The target is a phasin family protein, or possibly one domain of it, from an unclassified member of the Desulfobacteraceae. Its site is a long, mostly helical surface rich in methionine, leucine and aromatic side chains, with polar and charged residues among them.

Target sequence: MMNMTDHNNLFKQMMDYQMNLMNNSLNAMGLFQSRSEKAMELLTNQMNWATEKWKGAIVDWNKACQTGAENFKKVVEDNLSKIQSSKE

Starting binder sequence: MSKKKLTKAEVLASLMKALKDQIKEQKVAVRRVKDVVEDSPGDTDEIIDLLDEILDILDYAESQLN

Backbone model:
Amino acid sequence: MMNMTDHNNLFKQMMDYQMNLMNNSLNAMGLFQSRSEKAMELLTNQMNWATEKWKGAIVDWNKACQTGAENFKKVVEDNLSKIQSSKE
Amino acid sequence: MSKKKLTKAEVLASLMKALKDQIKEQKVAVRRVKDVVEDSPGDTDEIIDLLDEILDILDYAESQLN
């Protein structure tokens, strides 16, 4: 039979595991950003034979990066607002 | 508008979902670039290899959020 200490330890272990998974994903997104910068460099150097679809796809990729960062920032701000608003 | 305090678990789940959604959108965009580059003339081997590496990175990042 689990006691209160075992329940708290189990919940802490679950939260630590989930935080580790989030950190792994965030670290991979850092590598993605670094590799994307290299890819944009190579794409730019090869633009002399690019089609209009090439240019459109590159613009779409850059917009997805900007939109993704803005959406993630919004989710963080919204969650912080809900936690802090409980102090009123 | 809700004044309910979020738990750490609820915040983490919300952040993981937001990141997963961002990763899915990035994968679509990168695949589109790869498709266009594959149809282009010239030597694109280095660019294609890098785009495939980027897709593998995104797959790994997404897999952590399941």
């Amino acid at each position: 039979m689990m006691n209160m200490t075992d329940h708290n330890n189990l919940f802490k272990q679950m939260m630590d595991y989930q935080m580790n998974l989030m950190n792994n994903s965030l670290n991979a997104m850092g590598l993605f950003q670094s590799r994307s910068e290299k890819a944009m460099e190579l794409l730019t150097n090869q633009m002399n034979w690019a089609t209009e679809k090439w240019k459109g796809a590159i613009v779409d990729w850059n917009k997805a990066c900007q939109t993704g960062a803005e959406n993630f920032k919004k989710v963080v701000e919204d969650n912080l607002s809900k936690i802090q608003s409980s102090k009123e | 508008m809700s004044k309910k305090k979020l738990t750490k678990a609820e915040v983490l789940a919300s952040l993981m979902k937001a990141l997963k959604d961002q990763i899915k959108e990035q994968k679509v965009a990168v695949r589109r670039v790869k498709d266009v580059v594959e149809d282009s003339p010239g030597d694109t081997d280095e660019i294609i290899d890098l785009l495939d590496e980027i897709l593998d990175i995104l797959d790994y990042a997404e897999s952590q959020l399941n």

The design is a 66-residue minibinder with two helices. Helix 1 runs from target N79 and I83, past F72 and W61, to W54. Helix 2 returns along target L43, R35 and F32 to S25. All structures and outcomes here come from computation, and none reflects a measurement. Each mutant carries substitutions in the binder and is compared with the baseline, the best design up to that point.

The K3->R + L19->R + V37->L mutant's predicted grip on the target is looser than the starting design's. In helix 1, L19 lies against target M22, S25, L26 and F72, while arginine keeps only F72. Farther along, L37 adds target L43 to the contact with W54, and R3 in the opening loop finds no lasting partner. A charge in a largely nonpolar patch is the likeliest cost, though it is not tested alone. The baseline stands.

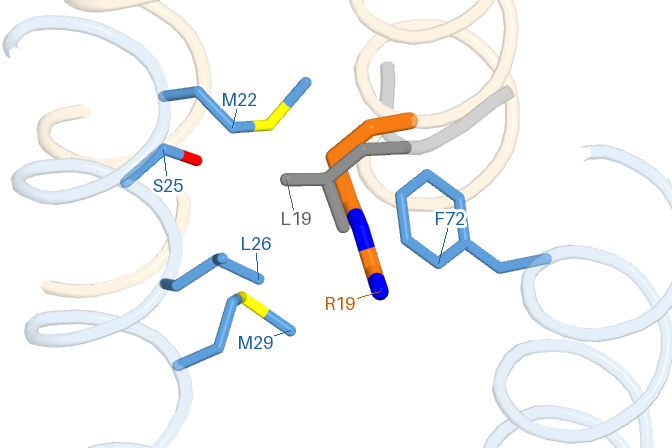
L19->R beside target M22, S25, L26 and F72, with the old side chain gray, the new one orange and target residues blue. In every panel, a dashed line is a polar contact in that particular model; the description keeps to bonds found in a majority of the models.

L51->I + L58->F is likely to be severely detrimental to binding and is dropped. In the baseline's helix 2, L51 rests on target W61 and L58 on target M29 and F32. The mutant cannot be placed reliably on the target, so there are no new contacts to explain the loss or to single out either substitution.

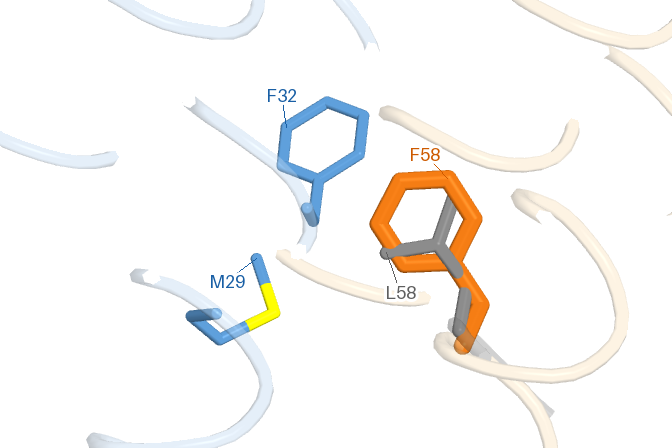
L58->F with target M29 and F32.

The predicted consequence of L58->N is weakened binding. Asparagine still meets target F32 but gives up M29. Elsewhere, binder Q26 loses its hydrogen bond to the backbone of target A64, and binder R32 its salt bridge with target D60. A polar amide is probably a poor match for methionine and phenylalanine, and L58 stays.

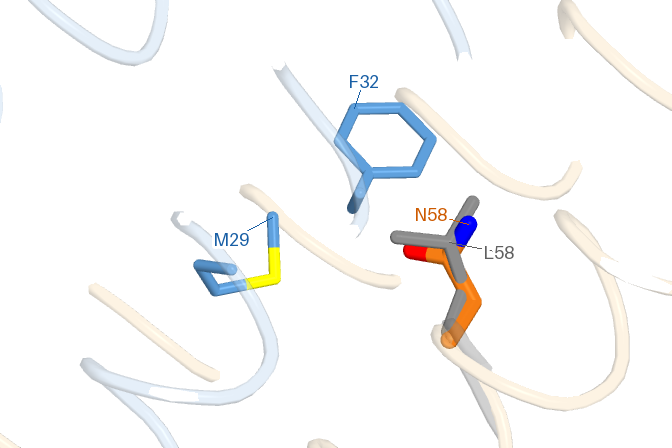
L58->N with target M29 and F32.

Once V11->A + L15->I + V36->I is made, binding is expected to increase over the baseline. All three lie in helix 1. I15 keeps leucine's contacts with target F72 and V76 and adds M22 and N79. A11 still meets target N79 and I83, and I36 still meets target K53 and W54. The broader packing at position 15 is a plausible but unisolated cause, and the gain comes despite losses that include binder Q26's hydrogen bond. This mutant becomes the baseline.

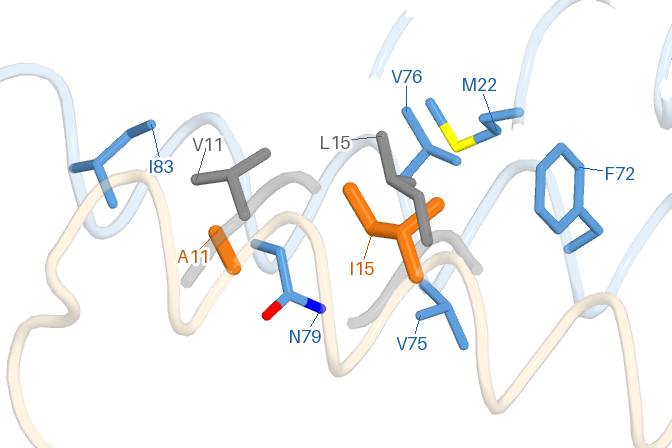
L15->I and V11->A among target M22, F72, V76, N79 and I83.

With Q22->W + L51->A, the modelled complex seems more loosely bound. Q22 in helix 1 touches only target G68, whereas tryptophan also covers M29, A69 and F72. In helix 2, however, alanine no longer holds the contact L51 makes with target W61. That loss may outweigh the added packing, or the bulky ring may itself fit poorly. Neither substitution is kept.

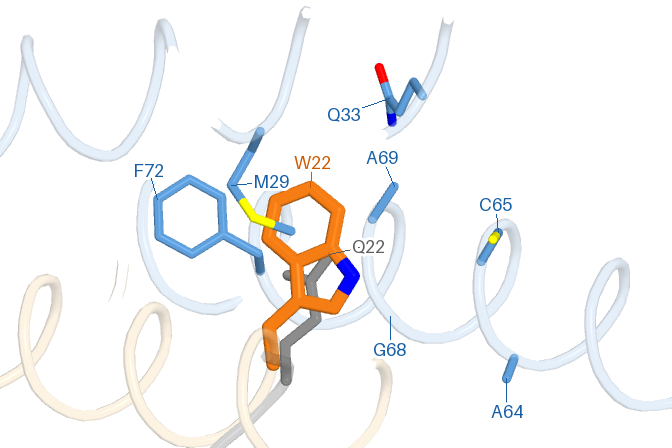
Q22->W near target M29, G68, A69 and F72.

In silico, the K5->Y mutant's affinity is on par with the baseline. This residue in the opening loop trades a hydrogen bond to target S85 for packing against Q84, and its neighbour L6 gains backbone hydrogen bonds with target K82 and Q84. The exchange appears to be about even, and K5 remains.

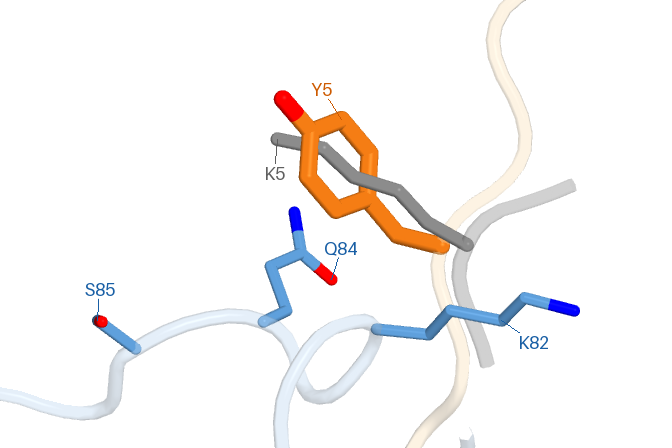
K5->Y beside target K82, Q84 and S85.

The E53->K + I54->V + I57->A mutant is predicted to hold the target less tightly. Along helix 2, lysine replaces E53's salt bridge to target R35 with packing and a backbone hydrogen bond, bringing like charges together. V54 retains target F32, R35 and W61, while binder A57 keeps target L31 and F32 but loses A28 and R35. Charge reversal and thinner packing could both contribute. The baseline is unchanged.

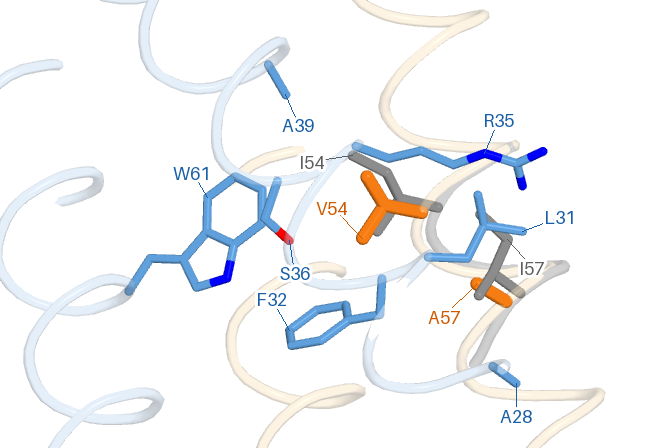
I54->V and I57->A with target A28, L31, F32, R35 and W61.

Relative to the baseline, E53->W + I57->Y is predicted to do great harm to binding. W53 lies against target R35 but cannot form the salt bridge. Y57 hydrogen-bonds to that arginine and retains target L31, yet loses A28 and F32. Two large rings may be hard to seat along this part of helix 2, although the contacts do not fully explain so large a drop. Both are discarded.

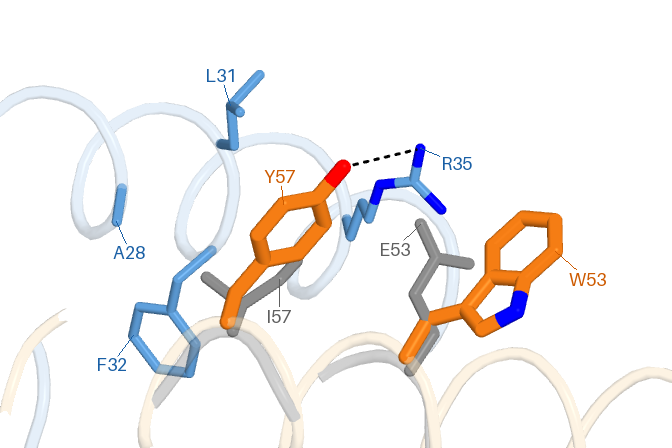
I57->Y and E53->W with target A28, L31, F32 and R35.

The computed consequence of L65->N is weaker binding. At the end of helix 2, leucine's packing against target S25 gives way to a hydrogen bond with the same serine. That bond probably does not repay the loss of nonpolar surface and the cost of taking water away from the amide, and L65 is retained.

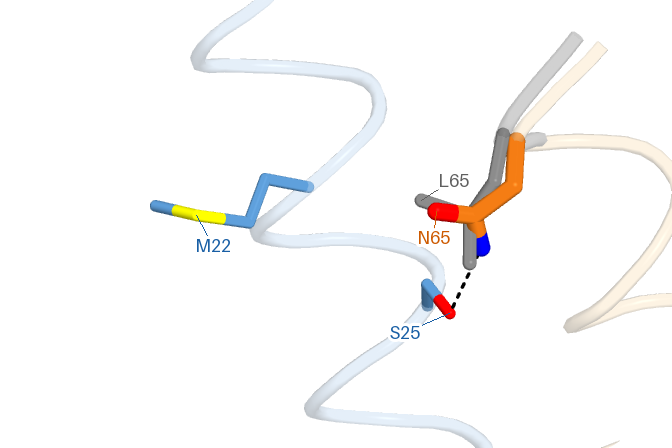
L65->N near target M22 and S25.

After I47->Q, binding is expected to fall below the baseline. Near the start of helix 2, isoleucine sits against target L42, L43 and Q46. Glutamine still reaches both leucines and now hydrogen-bonds to target Q46. As at position 65, a new hydrogen bond seems a poor exchange for a hydrophobic side chain. I47 stays.

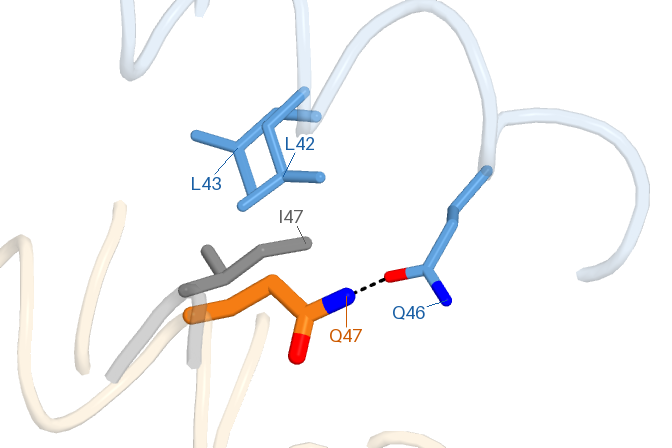
I47->Q with target L42, L43 and Q46.

With A11->I + Q22->W + I47->T, the predicted complex looks more loosely held. I11 has alanine's partners, target N79 and I83, and W22 again spreads from target G68 to M29, A69 and F72. T47 keeps target L43 and hydrogen-bonds to Q46 but lets go of L42. A polar residue at 47 is a reasonable suspect given the glutamine result, which leaves tryptophan's own effect unresolved. None of the three carries forward.

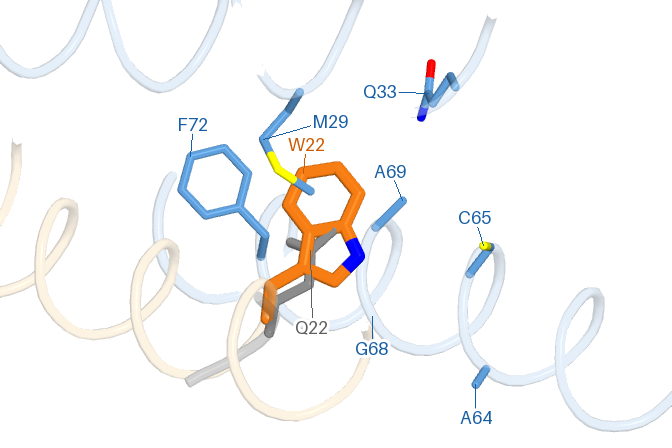
Q22->W among target M29, C65, G68, A69 and F72.

The computed affinity of S14->N + Q26->I improves on the baseline. In helix 1, S14 only grazes target V75 and N79, whereas the longer asparagine both touches N79 and hydrogen-bonds to it. I26 keeps glutamine's contacts with target F32 and C65 and adds A64. Since Q26 lacks its original hydrogen bond in this baseline, a nonpolar replacement may give up little. Either substitution could supply the gain, and both enter the baseline.

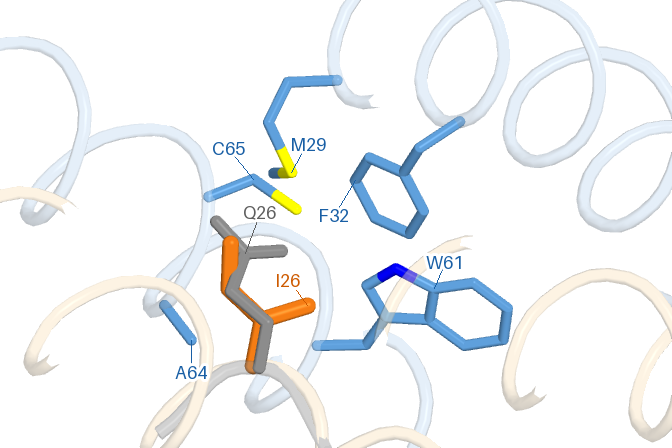
Q26->I amid target M29, F32, W61, A64 and C65.

The I36->V mutant's modelled grip is about as tight as before. Restoring the starting residue preserves the contacts with target K53 and W54, so the extra methyl group appears to matter little. This suggests that the earlier gain involving V36->I owes more to position 11, position 15 or both. The baseline keeps I36.

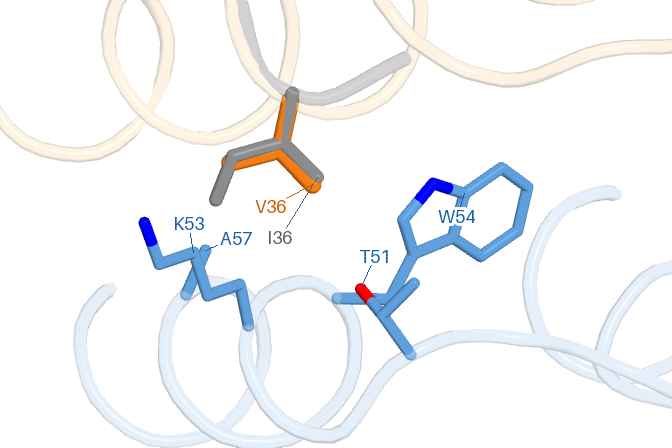
I36->V beside target K53 and W54.

R32->H + Q64->H is likely neutral for binding. In helix 1, H32 gives up the salt bridge with target D60 and touches A57 instead. In helix 2, H64 loses the hydrogen bond to target N24 but lies across L21, N24 and S25. Binder S40 also parts from target W54. These polar contacts may be dispensable, or the new packing may offset their loss. The pair is not adopted.

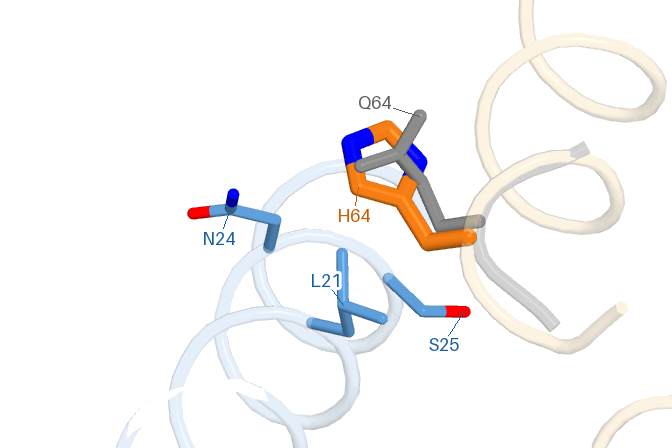
Q64->H with target L21, N24 and S25.

The expected consequence of K8->Y + L50->Y + E53->D is preserved binding. Early in helix 1, position 8 switches from target I83 to M15. In helix 2, Y50 keeps target R35, K38 and A39 and picks up L42, which binder E46 releases. E53 contacts target R35 without a salt bridge in this baseline, and the shorter aspartate scarcely reaches it. Gains and losses may cancel, and the baseline holds.

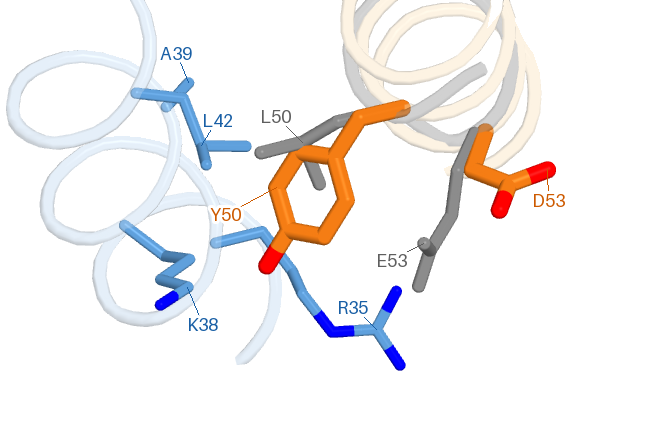
L50->Y and E53->D alongside target R35, K38, A39 and L42.

Once I23->P is introduced, binding is expected to drop sharply. Isoleucine in the middle of helix 1 rests on target M29, which proline only brushes. Distant contacts shift too, with binder S40 leaving target W54 and binder I57 leaving target R35. Proline lacks the backbone NH needed for helical hydrogen bonding, so a disturbed helix probably adds to the local loss. I23 is kept.

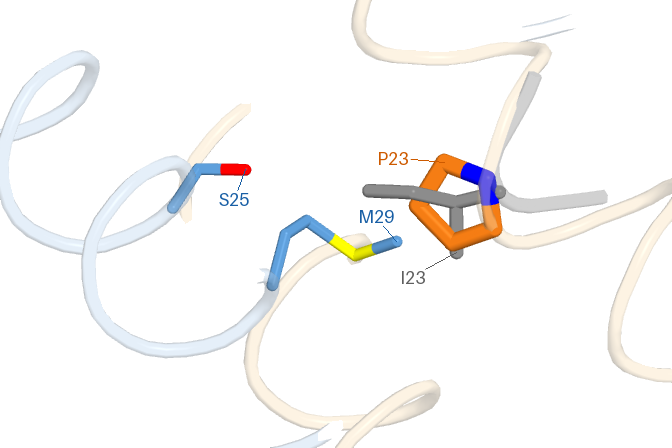
I23->P near target S25 and M29.

With Q22->M, the modelled complex seems more tightly bound. Methionine touches target G68 just as glutamine does, while elsewhere binder M16 gains packing on target Q18 and binder A61 on target S25. The local contacts do not explain the improvement, but a flexible nonpolar chain may suit the surroundings of target M29 and F72 better than an amide. This substitution joins the baseline.

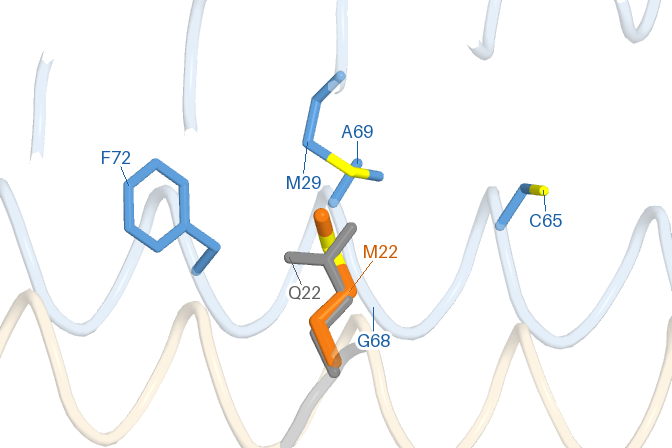
Q22->M among target M29, C65, G68, A69 and F72.

In silico, P41->F roughly matches the baseline's affinity. The position lies in the loop between the helices, where neither proline nor phenylalanine makes a persistent contact with the target. A hydrophobic ring with no partner presumably has little to offer, and P41 remains.

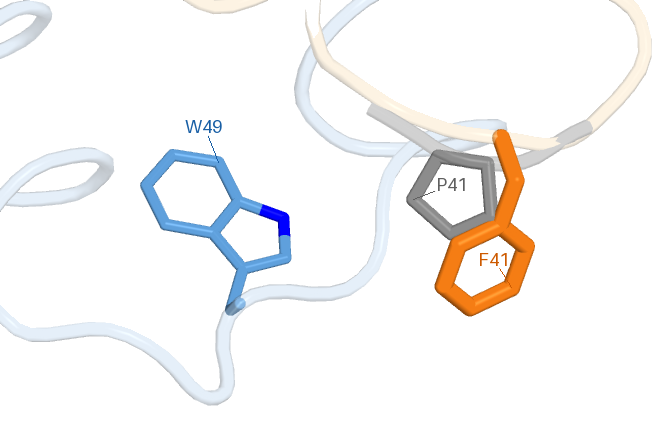
P41->F shown with target W49.

The A11->G + V33->P + Y60->Q mutant has a looser predicted grip than the baseline. G11 is left with only glancing contact to target N79 and I83. P33 keeps target A57 and W61 but loses L43 and I58, and Q60 in helix 2 gives up tyrosine's contact with target A28. Glycine and proline may also destabilize helix 1. All three remove packing, so the blame cannot be divided, and the mutant is set aside.

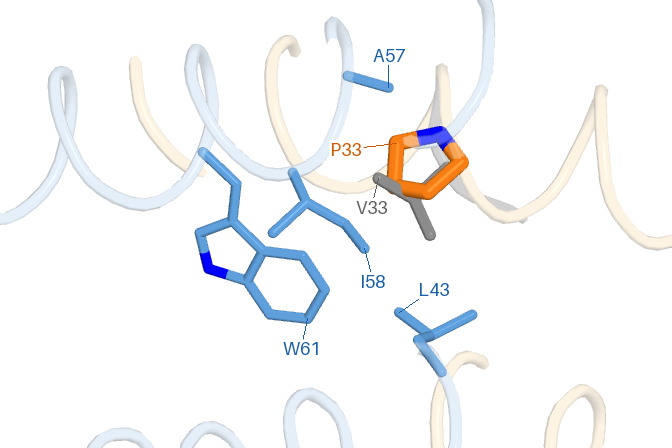
V33->P with target L43, A57, I58 and W61.

The best design carries V11->A + S14->N + L15->I + Q22->M + Q26->I + V36->I, all in helix 1. It is predicted to bind far better than the starting design, and its interface is modelled with confidence.

Final binder sequence: MSKKKLTKAEALANIMKALKDMIKEIKVAVRRVKDIVEDSPGDTDEIIDLLDEILDILDYAESQLN

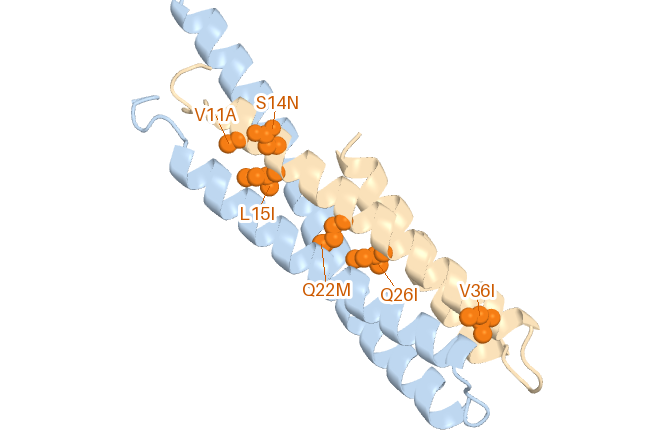
The whole final complex, with the target pale blue, the binder pale orange and side chains that differ from the start as orange spheres.

Against this target, the predictions favor two unbroken helices presenting a long face of mostly medium-sized hydrophobic side chains. On helix 1, that means I15 and L19 against target F72, I23 against target M29, I26 against target F32 and C65, and V33 against target W61. Methionine at binder position 22 is the one improvement traced to a single substitution. Asparagine at 14 offers a polar partner for target N79, though its benefit is not separated from that of I26.

On helix 2, the predictions favor keeping I47 on target L42 and L43, L58 on target M29 and F32, and L65 on target S25, since an amide at any one of them lowers computed binding. Combined mutants give less direct support for aliphatic residues at 51, 54 and 57 and an acidic residue at 53 facing target R35. Binder positions 5, 36 and 41 tolerate the changes tried, as do 8, 32, 50 and 64 in combination.

The predictions argue against proline within the helices, against charged or polar residues on the hydrophobic face, and, less certainly, against trimming its larger side chains or crowding helix 2 with aromatics at 53, 57 and 58. Added contacts alone are a weak guide, because a new hydrogen bond or a broadly packed ring can accompany weaker predicted binding when existing hydrophobic packing is given up.